Q: The target is a Yqey-like protein from an unclassified Bosea, possibly just one domain of it: MDTDPASTLQLRLRADLKVAMRERRAGEISCLRSLIAAIDNAQAVPLGELHQAYVVRQFGDDAVEVPRKALSDAELTGLIDREISDRTAAARELRELGQAERAARLTEEVAVIDRYVSARR

The starting minibinder is: MMTKEELKKEFIEDMKEANELFKKHGKDSALARFLYNRAMYKIIGSGFSKEEVKEIVERAEKVLASQ

This is the structural model for those sequences.
Amino acid sequence: MDTDPASTLQLRLRADLKVAMRERRAGEISCLRSLIAAIDNAQAVPLGELHQAYVVRQFGDDAVEVPRKALSDAELTGLIDREISDRTAAARELRELGQAERAARLTEEVAVIDRYVSARR
Amino acid sequence: MMTKEELKKEFIEDMKEANELFKKHGKDSALARFLYNRAMYKIIGSGFSKEEVKEIVERAEKVLASQ
């Protein structure tokens, strides 16, 4: 059966989310939900439009009317790398603001996301 | 799984924090951008219609403007 990389990853993410919920891993639950949502969103709109801060109006014009798009391996890898990079930068800013515990939580989320990058080697 | 009402409430709280960070640190705040983008991803990926997403964002903008 032909499956695209995004559908395959989302099946794994949803299975892992069920396990995390059963085991009450709250931080992992939040992270996995965010990653699933980011992939769902990329399938509904061109990737470039969602990486611009404050483009809410542009989203409303396009995203919900666009059929699901298949993501290439490269597009999916780029999306996952962006999720890691954004959290790393946010964690740095949190440390600068003296919010070390929040920064540590984002660093833990990076480690969760990184498991899916490694699995795709 | 969060309910639709819980997601709307969380969206407003995330937008409030992002807005305060933008006011204090400027639009180059990576944290503010991250919070904004994550909040958008959560509501976009939660089964809201295009019209519901617009309404959620507009309501949050009105709440922020009233501060």
């Amino acid at each position: 059966m032909d499956t695209d990389p995004a559908s395959t990853l989302q099946l794994r993410l949803r299975a892992d989310l069920k396990v995390a919920m059963r085991e009450r891993r709250a931080g992992e639950i939040s992270c996995l939900r965010s990653l699933i949502a980011a992939i769902d969103n990329a399938q509904a709109v061109p990737l470039g439009e969602l990486h611009q801060a404050y483009v809410v109006r542009q989203f409303g014009d396009d995203a919900v009317e666009v059929p699901r798009k298949a993501l290439s391996d490269a597009e999916l890898t780029g999306l996952i790398d962006r999720e890691i990079s954004d959290r790393t930068a946010a964690a740095r800013e949190l440390r600068e603001l003296g919010q070390a515990e929040r920064a540590a939580r984002l660093t833990e989320e990076v480690a969760v996301i990184d498991r899916y990058v490694s699995a795709r080697r | 799984m969060m309910t639709k009402e819980e997601l709307k409430k969380e969206f407003i709280e995330d937008m409030k924090e992002a807005n305060e960070l933008f006011k204090k640190h400027g639009k180059d705040s990576a944290l503010a951008r991250f919070l904004y983008n994550r909040a958008m991803y959560k509501i976009i990926g939660s089964g809201f219609s295009k019209e519901e997403v617009k309404e959620i964002v507009e309501r949050a903008e009105k709440v922020l403007a009233s501060q």

A: Every structure and binding outcome discussed here is computed, and none is measured.

Q: Binder L35 only grazes target R102. What does L35Q do?

A: It is predicted to be deleterious. Q35 makes no steady target contact, the pose shifts, and binder I44 leaves target F59. Leucine may help hold the binder's second helix in place, though its slight contact explains little.

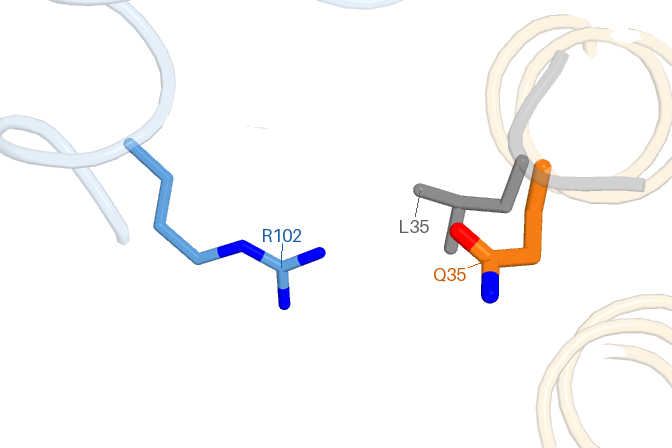
L35Q near target R102, with the old side chain gray, the new one orange and target residues blue. Each close-up shows one of several predicted models, with close polar atoms joined by dashes; the text goes by what most predictions agree on, which may be fewer bonds.

Q: What about H25R/K42L? Binder H25 brushes target L97, and binder K42 brushes target S30 and S34.

A: This mutant is predicted to be beneficial and becomes the baseline. R25 lies against target E93 and forms salt bridges with both E93 and E96, while L42 packs against target S30 and S34. As the pose shifts, binder Y41 gains target N41 and binder Y36 loses target Y54. A long positive side chain plausibly suits the two glutamates, but either replacement could be responsible.

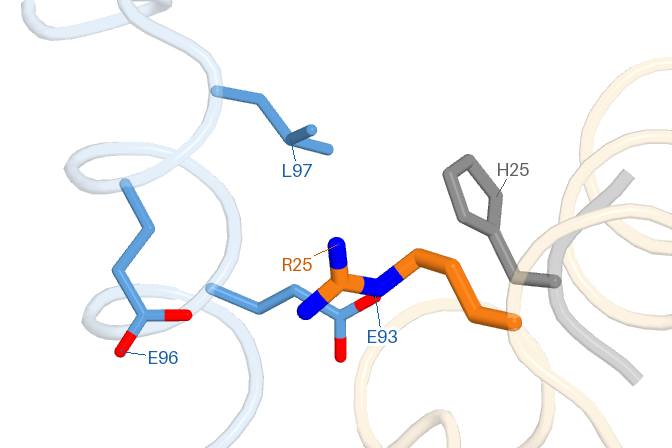
H25R with target E93, E96 and L97.

Q: Binder E17 forms a salt bridge with target R102, and binder Y41 rests on target A37, A38 and N41. How does E17Q/Y41R fare?

A: The prediction is deleterious. Q17 has a hydrogen bond to target R102 in place of the bridge. In a shifted pose, R41 pairs with target E83 but retains only A38 of the tyrosine's partners. The new charge pair apparently cannot cover the losses.

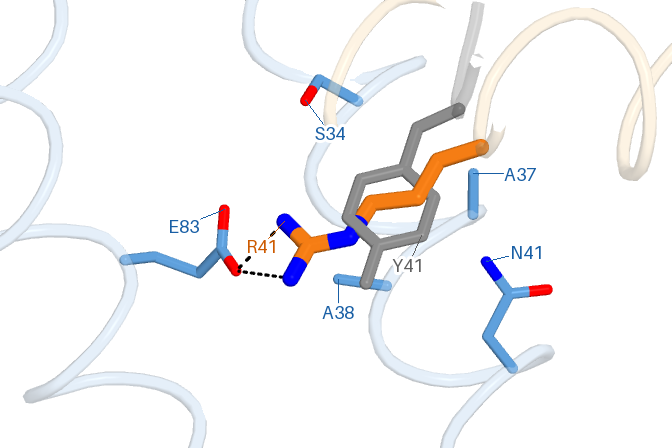
Y41R with target A37, A38, N41 and E83.

Q: And I44N/G45A? Binder I44 now has no steady contact, and binder G45 just reaches target A37.

A: The pair is predicted to be beneficial, so both join the baseline. A45 packs against target A37, and N44 lightly touches target N41. The pose moves: binder R38 trades a salt bridge with target E109 for packing on target S34, which binder L42 leaves. Alanine may fill a small gap and steady the helix better than glycine, though its share is not isolated.

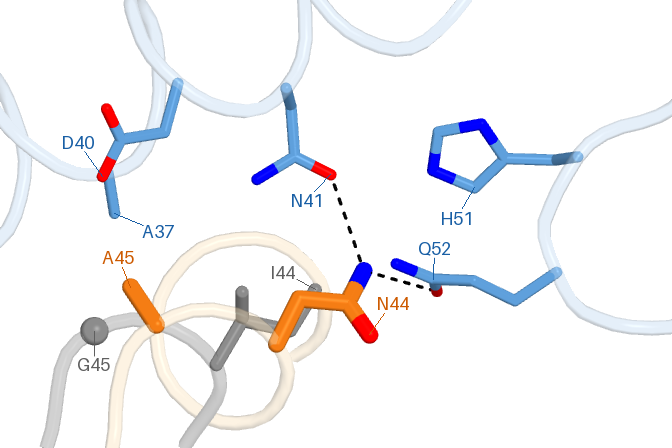
I44N/G45A with target A37, D40 and N41.

Q: What happens with E17Q/L35V, given that binder E17 bridges to target R102 and binder L35 skims it?

A: It is predicted to be neutral, and the baseline stays. Q17 barely reaches target R102, and V35 has no steady partner. With the pose shifted, binder R38 hydrogen-bonds to target S30 but also nears the like charge of target R87. The E17 bridge thus seems dispensable in this setting.

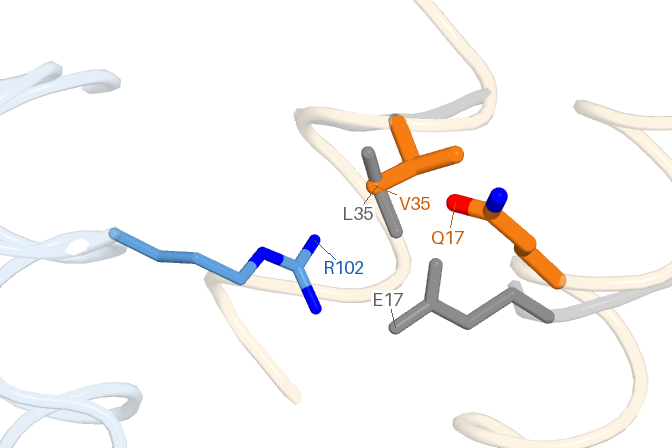
E17Q/L35V beside target R102.

Q: Binder F48 sits in a loop with no steady target contact. What comes of F48L?

A: This replacement is predicted to be beneficial and is carried forward. L48 has no steady contact either, so the interface offers no explanation. Leucine might fit the binder's own fold better.

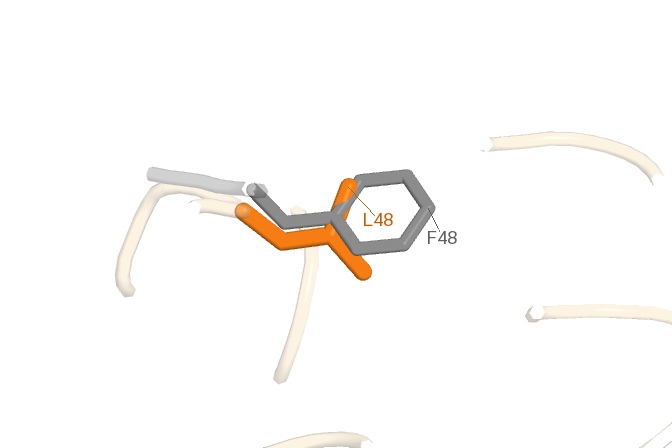
F48L, with no target residue close enough to draw.

Q: Binder L31 packs against target E93 and L94, with a backbone hydrogen bond to E93, and binder R38 leans on target S34. How about L31E/R38K?

A: The predicted effect is strongly deleterious. K38 still meets target S34. E31 keeps target L94 and gains a salt bridge with R102, but loses both contacts with E93. A negative charge next to that glutamate and a leucine is the likelier culprit, although the lysine may contribute.

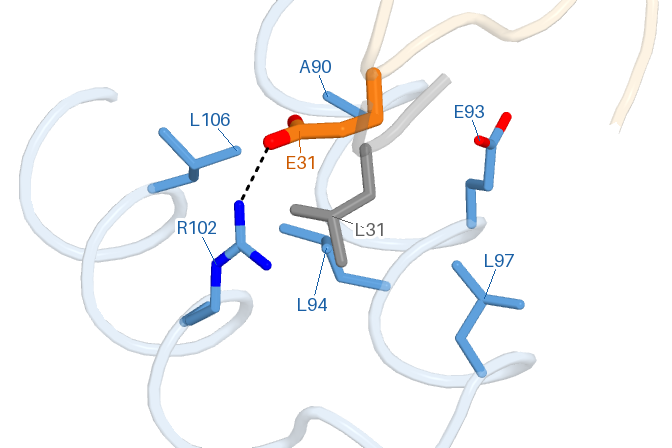
L31E with target E93, L94 and R102.

Q: In E17H/Y41R, binder E17 is the partner of target R102, while binder Y41 covers target A37, A38 and N41 and now has a backbone hydrogen bond to N41. What is the outcome?

A: It is predicted to be strongly deleterious. H17 makes no steady contact, whereas R41 keeps all the tyrosine's partners and adds a salt bridge with target E83. The contacts hardly explain so large a drop. Both mutants containing Y41R fare worse, suggesting that arginine substitutes poorly for the ring, but both also replace E17.

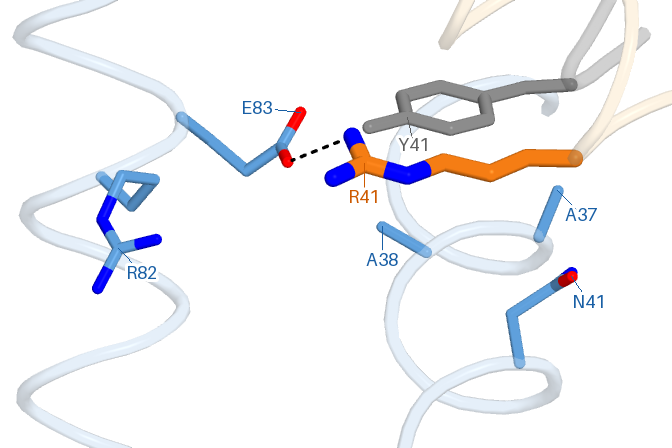
Y41R with target A37, A38, N41 and E83.

Q: What of L31Y/Y41V, with binder L31 on target E93 and L94, and binder Y41 on target A37, A38 and N41?

A: This mutant is predicted to be deleterious. Y31 keeps the leucine's contacts and adds target A90. V41 holds the two alanines and the backbone bond but stops packing against target N41, and binder N44 loses the hydrogen bond it makes to that residue in the baseline. Valine may be too short, or tyrosine too bulky at 31.

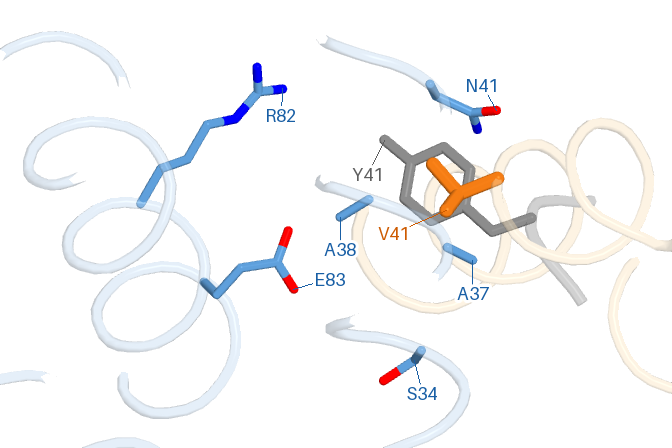
Y41V with target A37, A38 and N41.

Q: Binder L21 lightly touches target E93 and L97, and binder L35 lightly touches target R102. What does L21K/L35V give?

A: A deleterious result is predicted. K21 packs against target L97, and V35 still grazes target R102. Since L35V was part of a neutral mutant, suspicion falls on the lysine, whose charge may sit badly beside a leucine.

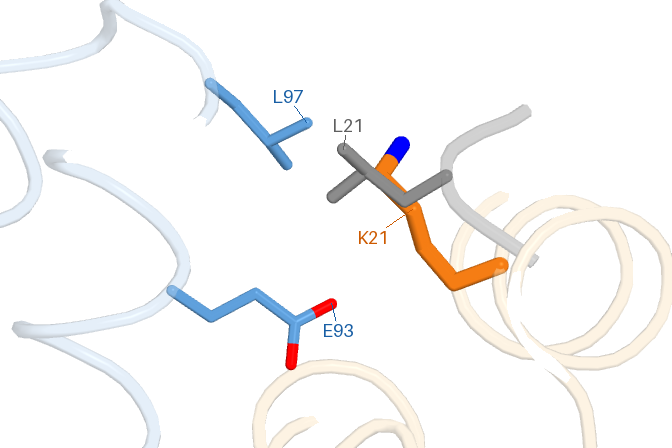
L21K with target E93 and L97.

Q: How does L31D/M40S do? Binder L31 lies on target E93 and L94, and binder M40 brushes target N41.

A: It is predicted to be strongly deleterious, and no reliable pose emerges from which to read contacts. As with glutamate, an acid at 31 probably suits this spot poorly, though losing the methionine could also matter.

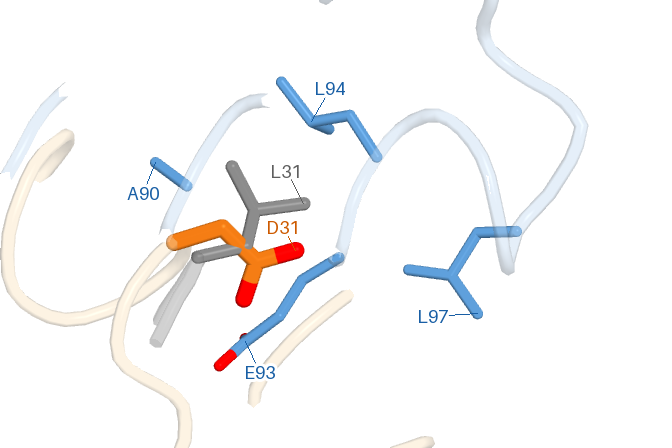
L31D with target A90, E93, L94 and L97.

Q: What if Y41A alone replaces the binder ring that spans target A37, A38 and N41?

A: That is predicted to be deleterious. A41 only skims target A37 and N41, and binder N44 loses its hydrogen bond to target N41. This single replacement shows that the tyrosine contributes, probably by laying a broad face over the target's small side chains.

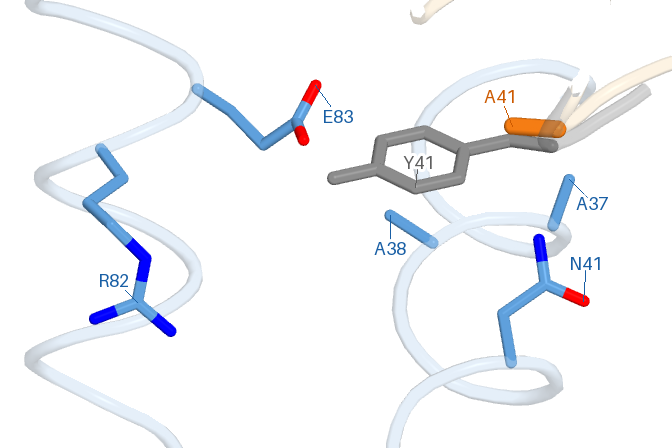
Y41A with target A37, A38 and N41.

Q: Binder L31 contacts target E93 and L94, and binder A45 contacts target A37. What about L31M/A45Q?

A: Together they are predicted to be deleterious. M31 keeps its partners and adds target A90, and Q45 reaches target D40 as well as A37. However, target N41 loses its hydrogen bonds with binder N44 and the backbone of binder Y41. The longer residue at 45 may nudge that end of the helix away.

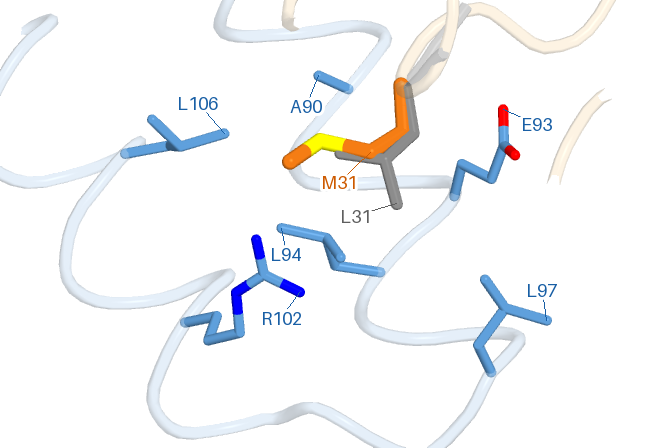
L31M with target A90, E93 and L94.

Q: And A30F/L31Y? Binder A30 rests on target A89, binder L31 on target E93 and L94, and both backbones hydrogen-bond to E93.

A: The prediction is deleterious. F30 makes the same contacts as alanine. Y31 keeps target L94 and the backbone bond, and trades packing against E93 for A90 and L106. Two rings may crowd a site that smaller residues already fill.

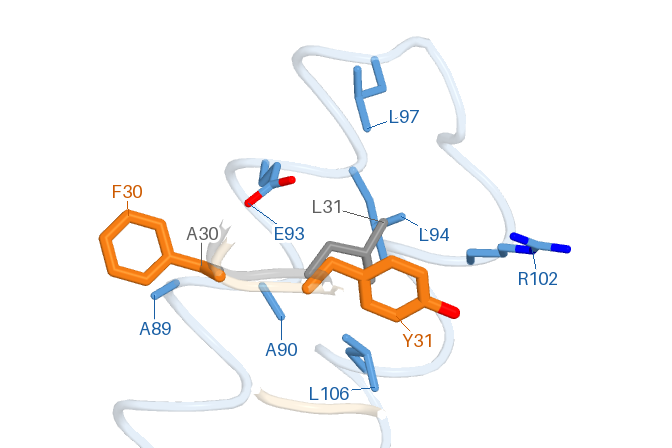
A30F/L31Y with target A89, A90, E93, L94 and L106.

Q: What does L31Q/R38I do, where binder L31 meets target E93 and L94 and binder R38 meets target S34?

A: It is predicted to be strongly deleterious, leaving no trustworthy pose. Glutamine makes a hydrophobic contact polar, and isoleucine removes a long charged side chain from polar surroundings. Either could be at fault, since R38 is never replaced without L31.

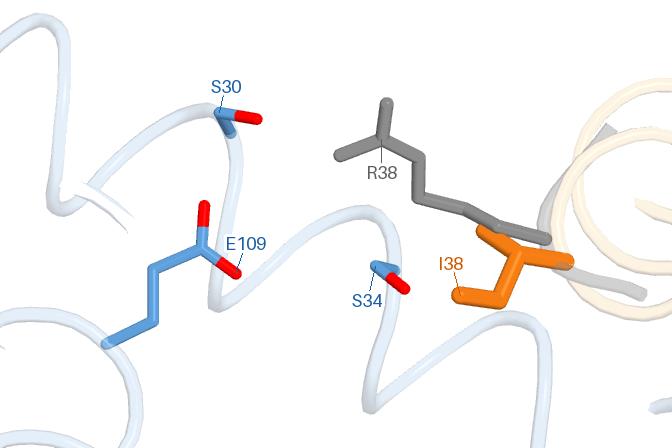
R38I laid onto the baseline's pose, with target S30, S34 and E109.

Q: How about L31S/A45V, replacing the binder leucine on target E93 and L94 and the binder alanine on target A37?

A: This mutant is predicted to be deleterious. S31 touches target A90 and L94, keeps the backbone bond to E93 and adds another hydrogen bond to it. V45 stays on target A37. Binder R38 regains its bridge with target E109, but binder N44 loses its bond to target N41. The extra polar contacts seemingly cannot offset a smaller residue at 31, a branched one at 45, or both.

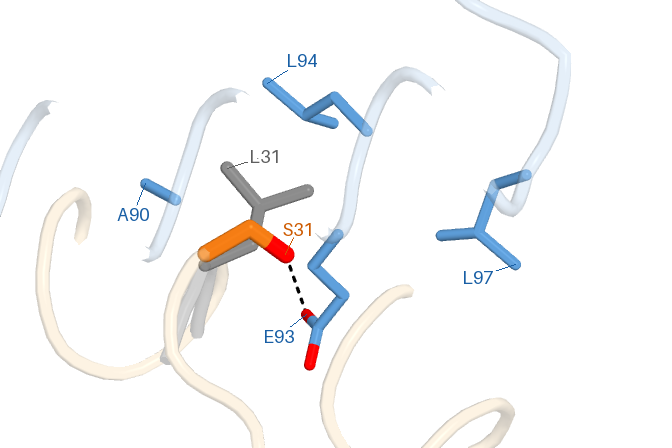
L31S with target A90, E93 and L94.

Q: Binder E10 just reaches target R33, and binder E17 pairs with target R102. What is the effect of E10R/E17D?

A: It is predicted to be deleterious. Neither new residue makes a steady target contact. Aspartate may be too short to reach target R102, and R10 may be repelled by target R33. With E17Q tolerated in one mutant, the lost bridge need not be the main cause.

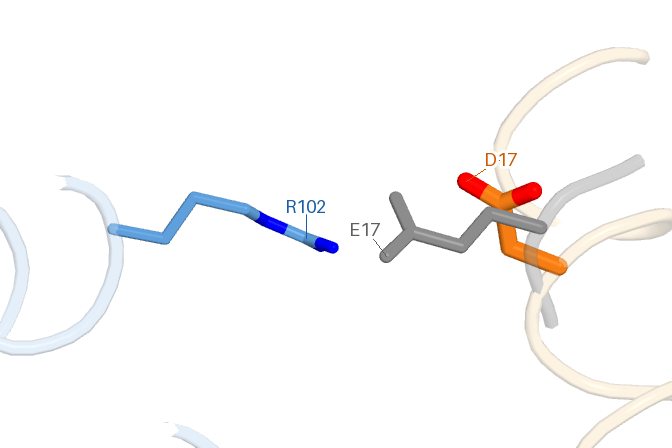
E17D near target R102.

Q: Binder N44 hydrogen-bonds to target N41, and binder S49, in a loop, has no steady contact. How does N44I/S49A fare?

A: The pair is predicted to be deleterious. I44 packs against target N41, but its side chain cannot hydrogen-bond, and A49 has no steady partner. That suggests a polar residue suits 44, though the loop change may also cost something.

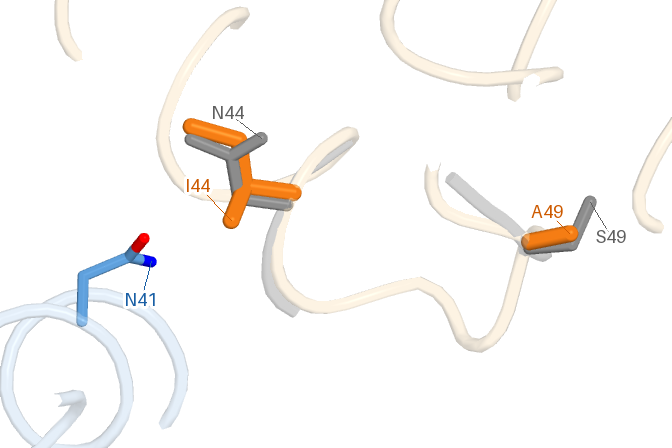
N44I/S49A with target N41.

Q: Which design comes out best overall?

A: The one carrying H25R/K42L/I44N/G45A/F48L. It is predicted to bind far better than the start, with a confidently modelled interface: MMTKEELKKEFIEDMKEANELFKKRGKDSALARFLYNRAMYLINASGLSKEEVKEIVERAEKVLASQ

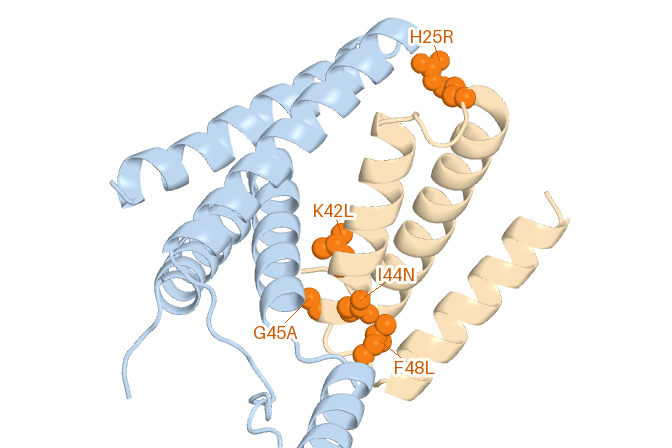
The final complex, with the target pale blue, the binder pale orange and side chains that differ from the start as orange spheres.

Q: What does this target want from a binder?

A: The predictions favor a helix lying across two patches. At the first, target E93 takes hydrogen bonds from binder S29 and the backbones of A30 and L31, while binder R25 pairs with target E93 and E96. Leucine is the preferred residue at 31, against target L94, and binder F34 covers target R87, A90 and L106. Binder E17 pairs with target R102 but appears less essential.

At the second patch, they favor the binder's broad Y41 over target A37, A38 and N41, a small A45 against target A37, and a polar N44 bonding to target N41. Binder R38 and L42 rest on target S34 and R33, respectively. Away from the interface, leucine is preferred to phenylalanine at binder position 48.

They disfavor acids or glutamine at binder position 31, small residues or arginine at 41, larger ones at 45, and glutamine at 35, although only Y41A and L35Q appear as lone replacements. Extra salt bridges do not rescue mutants that replace L31 or Y41.